# Side-chain requirements for a nanobody against a DUF695 protein

The target is a DUF695 domain-containing protein from Aliiroseovarius marinus: MTEDNIQLELPEPVFSLLNTSRGGLPAVVVVNGALLNFPHLEIFPWRLSIKVSYSVFAENEMPTVGEQEILNSISDKIEAAVLGSLTEFGSINTLFVARSTWAGTRELIFHVHDPDRADSTLQTLLGNEDWRRDWAYEMQHDPEWNDASAFLYLFSNAIGDGN

The starting binder is a nanobody (VHH): QVQLVESGGGLVQAGGTLKLSCAASGSVSNILLMAWYRQAPGKQRELVASISYNGATYYADSVKGRFTISKDNAENTLYLRMNSLKPEDTAVYYCKAFRGSGRILTYYWGQGTQVTVSS

In silico complex, binder last:
């Protein structure tokens, strides 16, 4: 019979904050652990990377408290805009994967269904104000989540450790 | 609520061409993505190709350059044109469709169509 259907509710985010290091410098990563076993990667095939530059450092090239407040304000606006942008059918267009703060860059990582909607939202957002820090984005077709899966797997222990 | 019916499978010689069809009917207005999967005996079902509602396509490395996915939106029909067929392409080919509303994904499988490539 051709009418077999299966329903899946997209998982509510489960965020874990991890302190790690890359290239001898500390990195702070927030990961959405609800995606570790998400089974339908091909529905969100576009990896979206948004990088916000910072240059006011505390120790170890981490941002000062004031710089972190600026970065959080910028990233909150970007996240709200991108995650709030639905497909033309009113379904979720974007999943938050991770946020990394490391060595002068705050990186936001998402996976997207309709890249044209995400692009339109981000272009509008870039033009809406004079941003206090420079940021840019790129999208890459990655339907098997090759980069993101490796990233998520590295942090999977935070979920299993009761995070 | 969506019905998927595959056709176009059969027996073909190595190097040959087949065109598979998957007709979608029912509540087809919010299909986000359609895909072809295949499953050879004793193997896991694998993604072959997909096409999103905005036309973006994906192909598995094993079929890239030989297979072409397309969709006729007026007829709600998904196609897979398979050129340069190899015995390794022998499998049951399945159509899959995803619908979405808010946070709910619903997906559907067709019944499958057999493709057999003889050497």
């Amino acid at each position: 019979m051709t009418e077999d259907n299966i329903q899946l509710e997209l998982p509510e985010p489960v965020f874990s904050l991890l302190n790690t290091s890359r290239g001898g410098l500390p990195a702070v990563v927030v990961v959405n652990g609800a995606l570790l076993n998400f089974p339908h990667l091909e529905i969100f095939p576009w990896r979206l990377s948004i990088k916000v530059s910072y240059s006011v450092f505390a120790e170890n090239e981490m941002p000062t408290v004031g710089e972190q407040e600026i970065l959080n304000s910028i990233s909150d606006k970007i996240e709200a805009a991108v995650l709030g942008s639905l497909t033309e059918f009113g379904s979720i267009n974007t999943l938050f994967v991770a946020r990394s703060t490391w060595a002068g860059t705050r990186e936001l990582i998402f996976h997207v269904h309709d890249p044209d909607r995400a692009d339109s939202t981000l272009q509008t957002l870039l033009g809406n104000e004079d941003w206090r820090r420079d940021w840019a984005y790129e999208m890459q077709h990655d339907p098997e989540w090759n980069d993101a899966s490796a990233f998520l797997y590295l942090f999977s222990n935070a979920i299993g450790d009761g995070n | 609520q969506v019905q998927l019916v595959e056709s176009g499978g059969g027996l073909v010689q190595a190097g040959g061409t087949l065109k598979l069809s998957c007709a979608a009917s029912g509540s087809v207005s919010n299909i986000l993505l359609m895909a072809w999967y295949r499953q050879a005996p004793g193997k896991q079902r694998e993604l072959v190709a997909s096409i999103s509602y905005n036309g973006a396509t994906y192909y598995a490395d094993s079929v890239k350059g030989r297979f072409t996915i397309s969709k006729d939106n007026a007829e709600n029909t998904l196609y897979l044109r398979m050129n340069s067929l190899k015995p390794e392409d022998t499998a049951v080919y399945y159509c899959k469709a995803f619908r979405g509303s808010g946070r709910i994904l619903t997906y559907y499988w067709g019944q499958g169509t057999q493709v057999t490539v003889s050497s």

The site comprises the target's N-terminal strand and flanking residues (N5 to E12), a patch formed by H40, E42 and I43, the loop from T87 to I92, and the surface around H113, D114 and H141. The binder's CDR3 pairs with the strand through backbone hydrogen bonds, while CDR1 and CDR2 gather around target F89 and H113.

All effects on binding described here, like the structures, are computed predictions and have not been measured. Residues are numbered sequentially along each chain, without an antibody numbering scheme. Substitutions are made in the binder, and each design is compared with the parent sequence, the best one so far.

## 1. S29N, L32W and Y53W

Together, S29N, L32W and Y53W give a large predicted loss. In the parent sequence, binder L32 rests against target I43, T87, F89 and H113, and binder Y53 hydrogen-bonds to target D114. Two tryptophans may crowd this region, but the design cannot be placed reliably and the three effects cannot be separated.

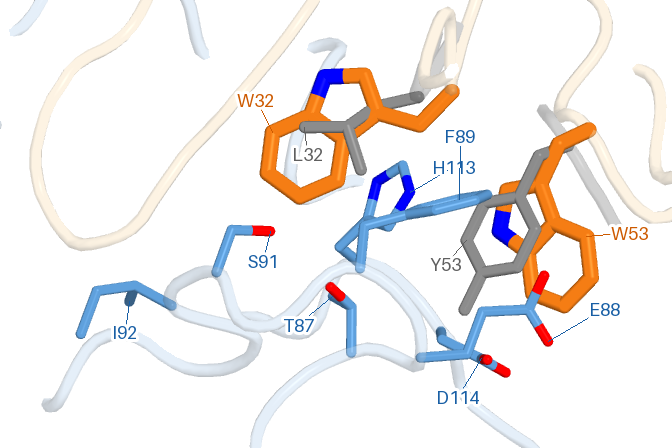
L32W and Y53W near target F89, H113 and D114, with old side chains in gray, new ones in orange and target residues in blue. Here and below, any dashes link polar atoms that lie close in one sampled model; the discussion ignores those that don't recur across predictions.

## 2. G102P

G102P in CDR3 is predicted to impair binding severely. The glycine forms backbone hydrogen bonds with target G90 and I92, whereas proline yields no dependable complex. Its restrictive ring and missing amide hydrogen probably prevent that pairing.

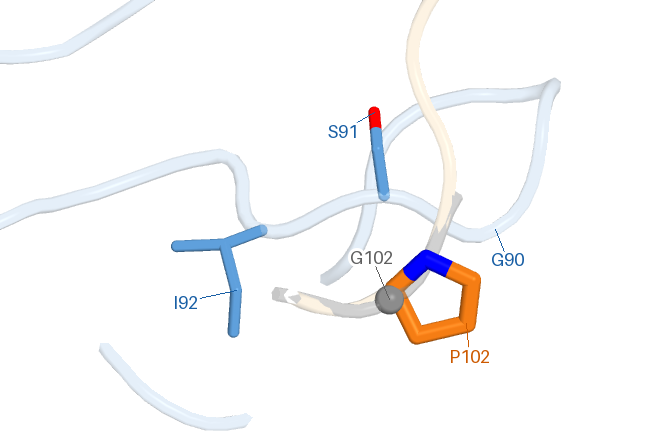
G102P beside target G90, S91 and I92.

## 3. R103M

Computed binding goes down with R103M. This CDR3 arginine forms a salt bridge with target E12 and hydrogen-bonds to the backbone of L10 and P11. Methionine keeps only the contact with target I92, suggesting that the polar interactions matter.

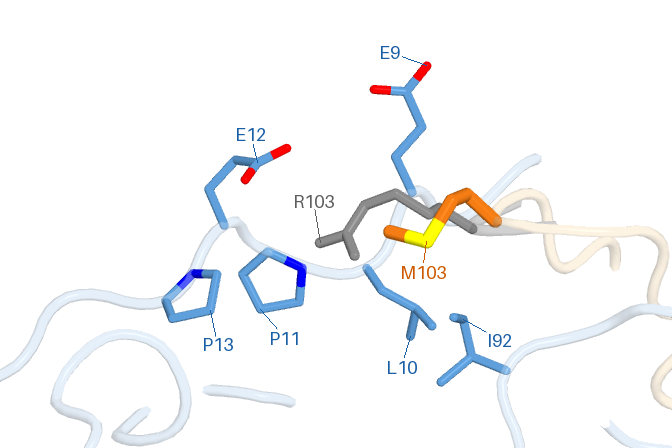
R103M with target L10, P11, E12 and I92.

## 4. L32K, G100R and Y107F

Combining L32K, G100R and Y107F makes a far poorer predicted binder, with no well-defined binding mode. Lysine brings charge to a largely nonpolar contact, arginine replaces a glycine that grazes target S91, and phenylalanine removes the hydroxyl from a ring lying against target I6 and H40. Any of these could contribute.

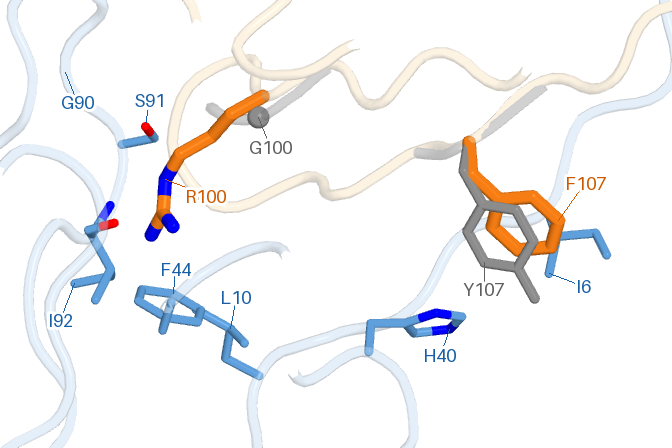
Y107F and G100R, overlaid on the parent's pose, near target I6, H40 and S91.

## 5. Y58R

The predicted effect of Y58R in CDR2 is strongly negative. Tyrosine lies against target H141 and P143, while the arginine design finds no convincing placement. A long, positively charged side chain may suit this patch poorly.

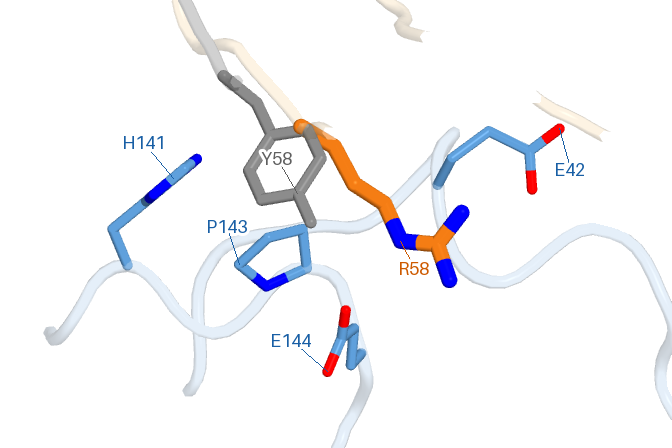
Y58R beside target H141 and P143.

## 6. L32Y

L32Y alone causes a large predicted loss. The complex becomes too uncertain to assign new contacts, although the leucine's position among target I43, T87, F89 and H113 suggests that an aromatic ring fits badly.

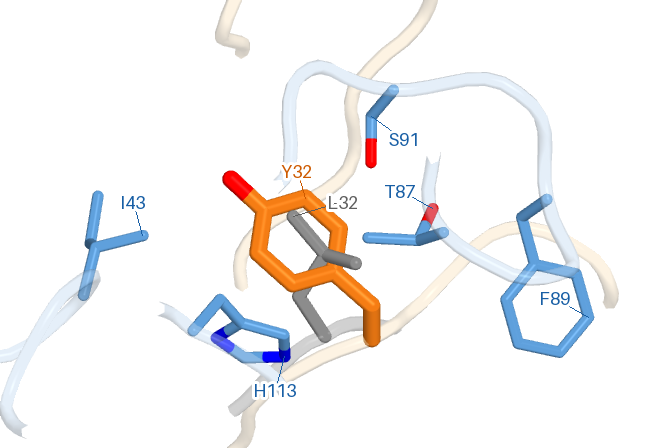
L32Y among target I43, T87, F89 and H113.

## 7. N30Y

N30Y in CDR1 gives a poorer predicted binder. Both asparagine and tyrosine touch target F89, so the contacts do not explain the loss. The starting nanobody remains the parent sequence.

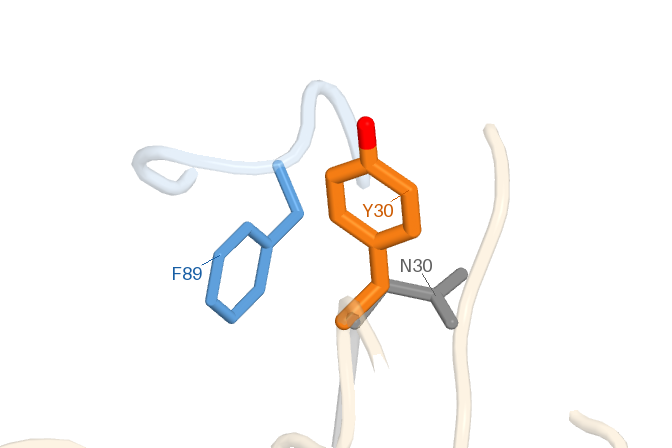
N30Y next to target F89.

## 8. F98Y

F98Y in CDR3 is predicted to improve binding. The ring still lies against target H40, E42 and I43, and the residue now also hydrogen-bonds to H40 and E42. The added hydroxyl appears to satisfy polar neighbours without sacrificing the ring's packing. This design becomes the parent sequence.

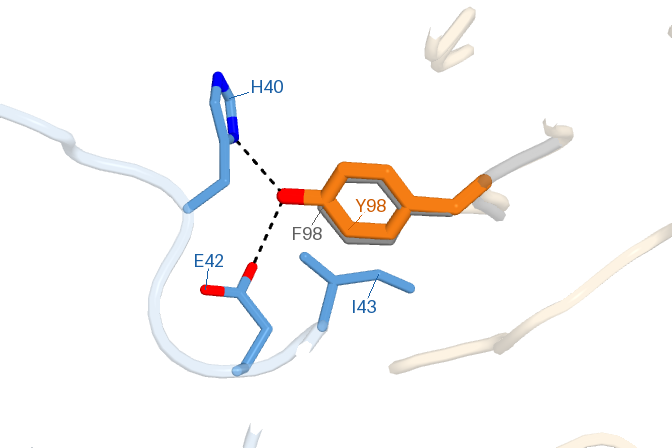
F98Y with target H40, E42 and I43.

## 9. R103M

Alongside binder Y98, R103M again has a negative predicted effect. This time methionine keeps the backbone pairing with target L10 and touches both L10 and I92. It still lacks the E12 salt bridge and the hydrogen bond to P11, for which nonpolar contact apparently does not compensate.

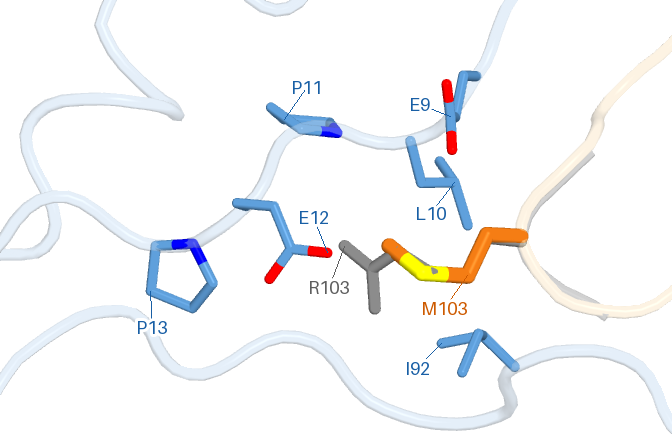
R103M near target L10, P11, E12 and I92.

## 10. L105R

Computed binding falls sharply with L105R. The CDR3 leucine pairs with the backbone of target L8 and nestles against L8 and I43. No reliable complex emerges with arginine, plausibly because burying a charge among these hydrophobic residues is costly.

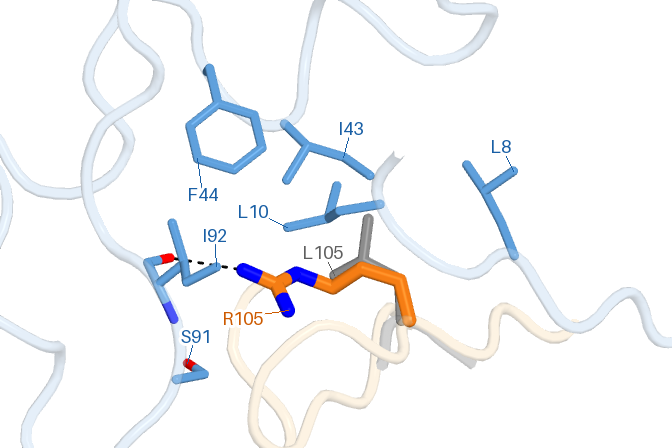
L105R among target L8, L10 and I43.

## 11. L105P

L105P is a far poorer predicted binder, also without a trustworthy placement. Proline cannot donate a backbone hydrogen bond and fits strands poorly, so it probably disrupts the pairing with target L8.

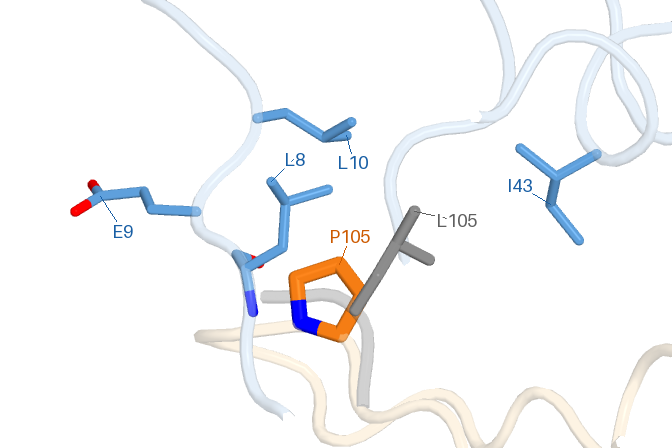
L105P, overlaid on the parent's pose, near target L8, L10 and I43.

## 12. L32Y, L105M and Y108H

L32Y, L105M and Y108H together produce a large predicted loss. Binder M105 keeps leucine's contacts and also reaches target L10 and H40, while binder H108 adds a hydrogen bond to target N5. Binder Y32, however, loses target T87. Design 6 makes the tyrosine a likely cause, and the extra contacts do not rescue the combination.

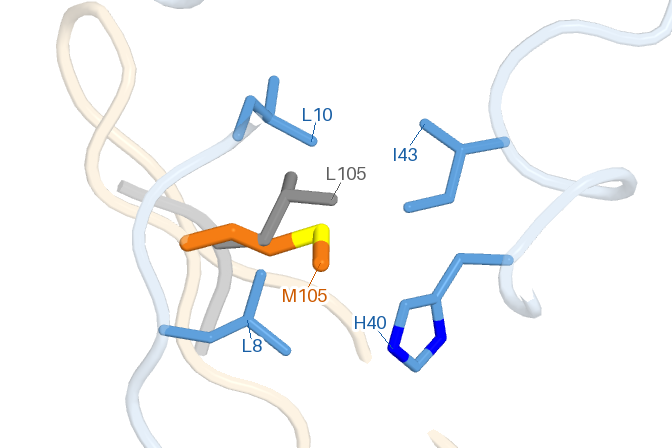
L105M with target L8, L10, H40 and I43.

## 13. L32Y

As the only change to the Y98 parent sequence, L32Y is predicted to impair binding greatly. Tyrosine touches target I43, F89 and H113 and makes a backbone hydrogen bond to H113, but gives up T87. Poor shape matching is a plausible reason, and this substitution could by itself account for design 12.

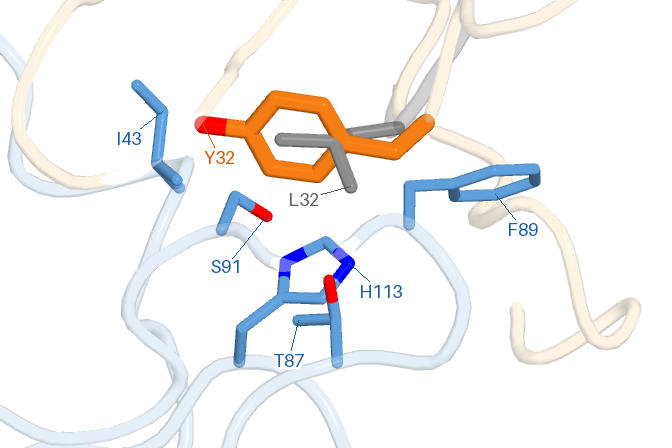
L32Y beside target I43, T87, F89 and H113.

## 14. A56Y

A56Y in CDR2 brings a predicted gain. Alanine makes no lasting contact, whereas tyrosine reaches target W46, P115 and D116 and hydrogen-bonds to D116. The gain probably comes from extending the interface onto unused surface that suits both a ring and a hydroxyl. Y56 joins Y98 in the parent sequence.

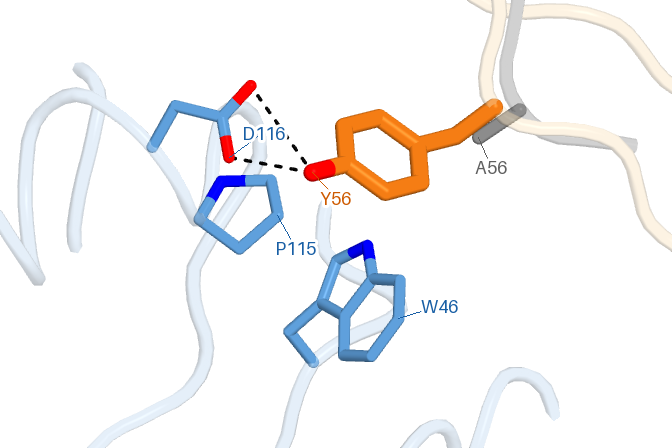
A56Y with target W46, P115 and D116.

## 15. L32I

With L32I, computed binding goes down. Isoleucine retains target F89 and H113, including the backbone hydrogen bond, but loses I43 and T87. Branching closer to the backbone seems to fill this space less well.

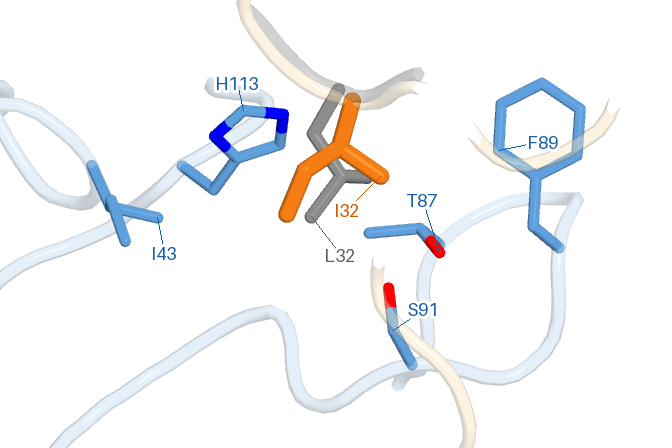
L32I among target I43, T87, F89 and H113.

## 16. Y53D

Y53D in CDR2 leaves predicted binding essentially unchanged. Tyrosine contacts target E88, F89 and H113 and hydrogen-bonds to D114. Aspartate keeps F89 and hydrogen-bonds to H113 instead, while placing its negative charge near that of E88. The new bond may offset the losses, but the substitution is not carried forward.

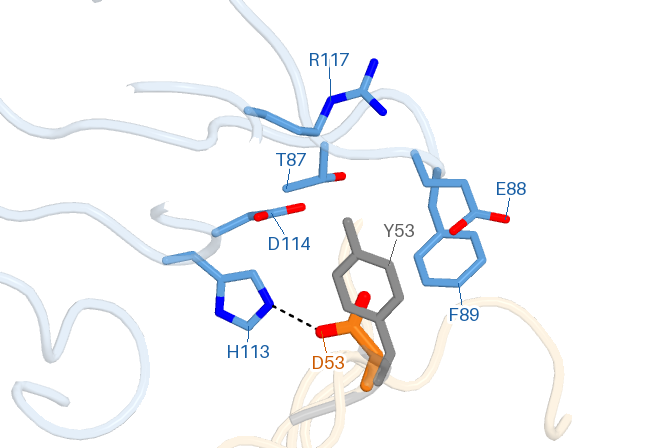
Y53D near target E88, F89, H113 and D114.

## 17. S29F, L32I and Y58T

The joint predicted effect of S29F, L32I and Y58T is positive. Binder T58 preserves the packing against target H141 and P143 and adds a hydrogen bond to H141. Binder F29, like the serine, has no persistent target contact, and I32 again loses target I43 and T87. Since L32I alone is unfavorable, Y58T is a plausible source of the gain, though no design isolates it. All three enter the parent sequence.

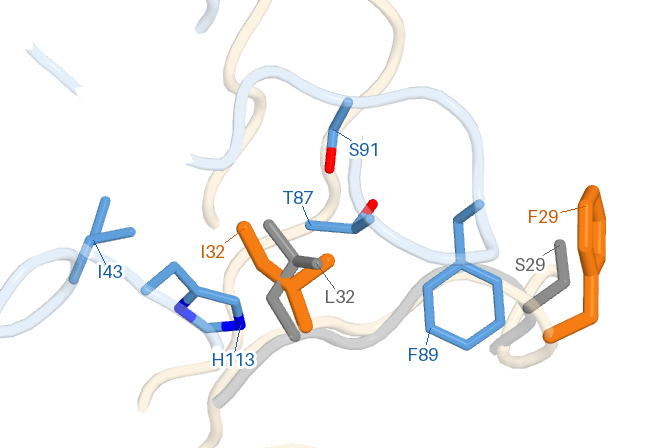
L32I and S29F, shown with target I43, T87, F89 and H113.

## 18. I32H

I32H results in a large predicted loss. Histidine still touches target F89 and H113, but exchanges the backbone hydrogen bond to H113 for a bond to S91. Binder L33 and Y53 also lose contact with target H113, suggesting that the polar ring unsettles its neighbours. The parent sequence keeps I32.

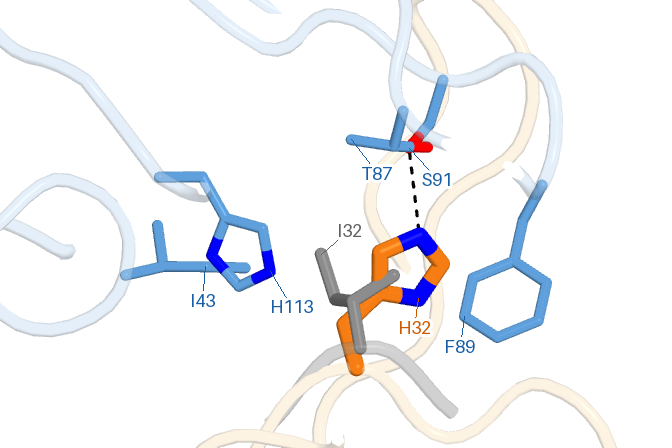
I32H with target F89, S91 and H113.

## The final sequence and what the target favors

Design 17 is the best overall. It carries S29F, L32I, A56Y, Y58T and F98Y and is a far better predicted binder than the starting nanobody, with a confidently modelled interface.

Its sequence is: QVQLVESGGGLVQAGGTLKLSCAASGSVFNIILMAWYRQAPGKQRELVASISYNGYTTYADSVKGRFTISKDNAENTLYLRMNSLKPEDTAVYYCKAYRGSGRILTYYWGQGTQVTVSS

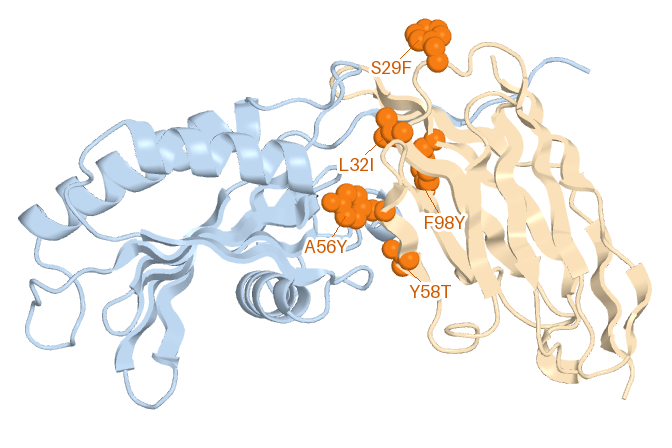
The final complex, with the target in pale blue, the binder in pale orange and side chains that differ from the start as orange spheres.

The predictions favor a CDR3 whose backbone pairs with target I6, L8, L10, G90 and I92. On the binder, this goes with glycine at 102, arginine at 103 facing target E12, and a hydrophobic leucine at 105. Elsewhere they favor side chains that combine packing with a hydrogen bond: tyrosine at 98 for target H40 and E42, tyrosine at 56 for target W46, P115 and D116, and possibly threonine at 58 for target H141.

Binder position 32 is best served by an aliphatic side chain, with leucine ahead of isoleucine when compared alone, whereas position 53 accepts either tyrosine or aspartate. The predictions argue against tyrosine or histidine at 32, tyrosine at 30, methionine at 103, arginine at 58 or 105, and proline at the backbone-paired positions 102 and 105.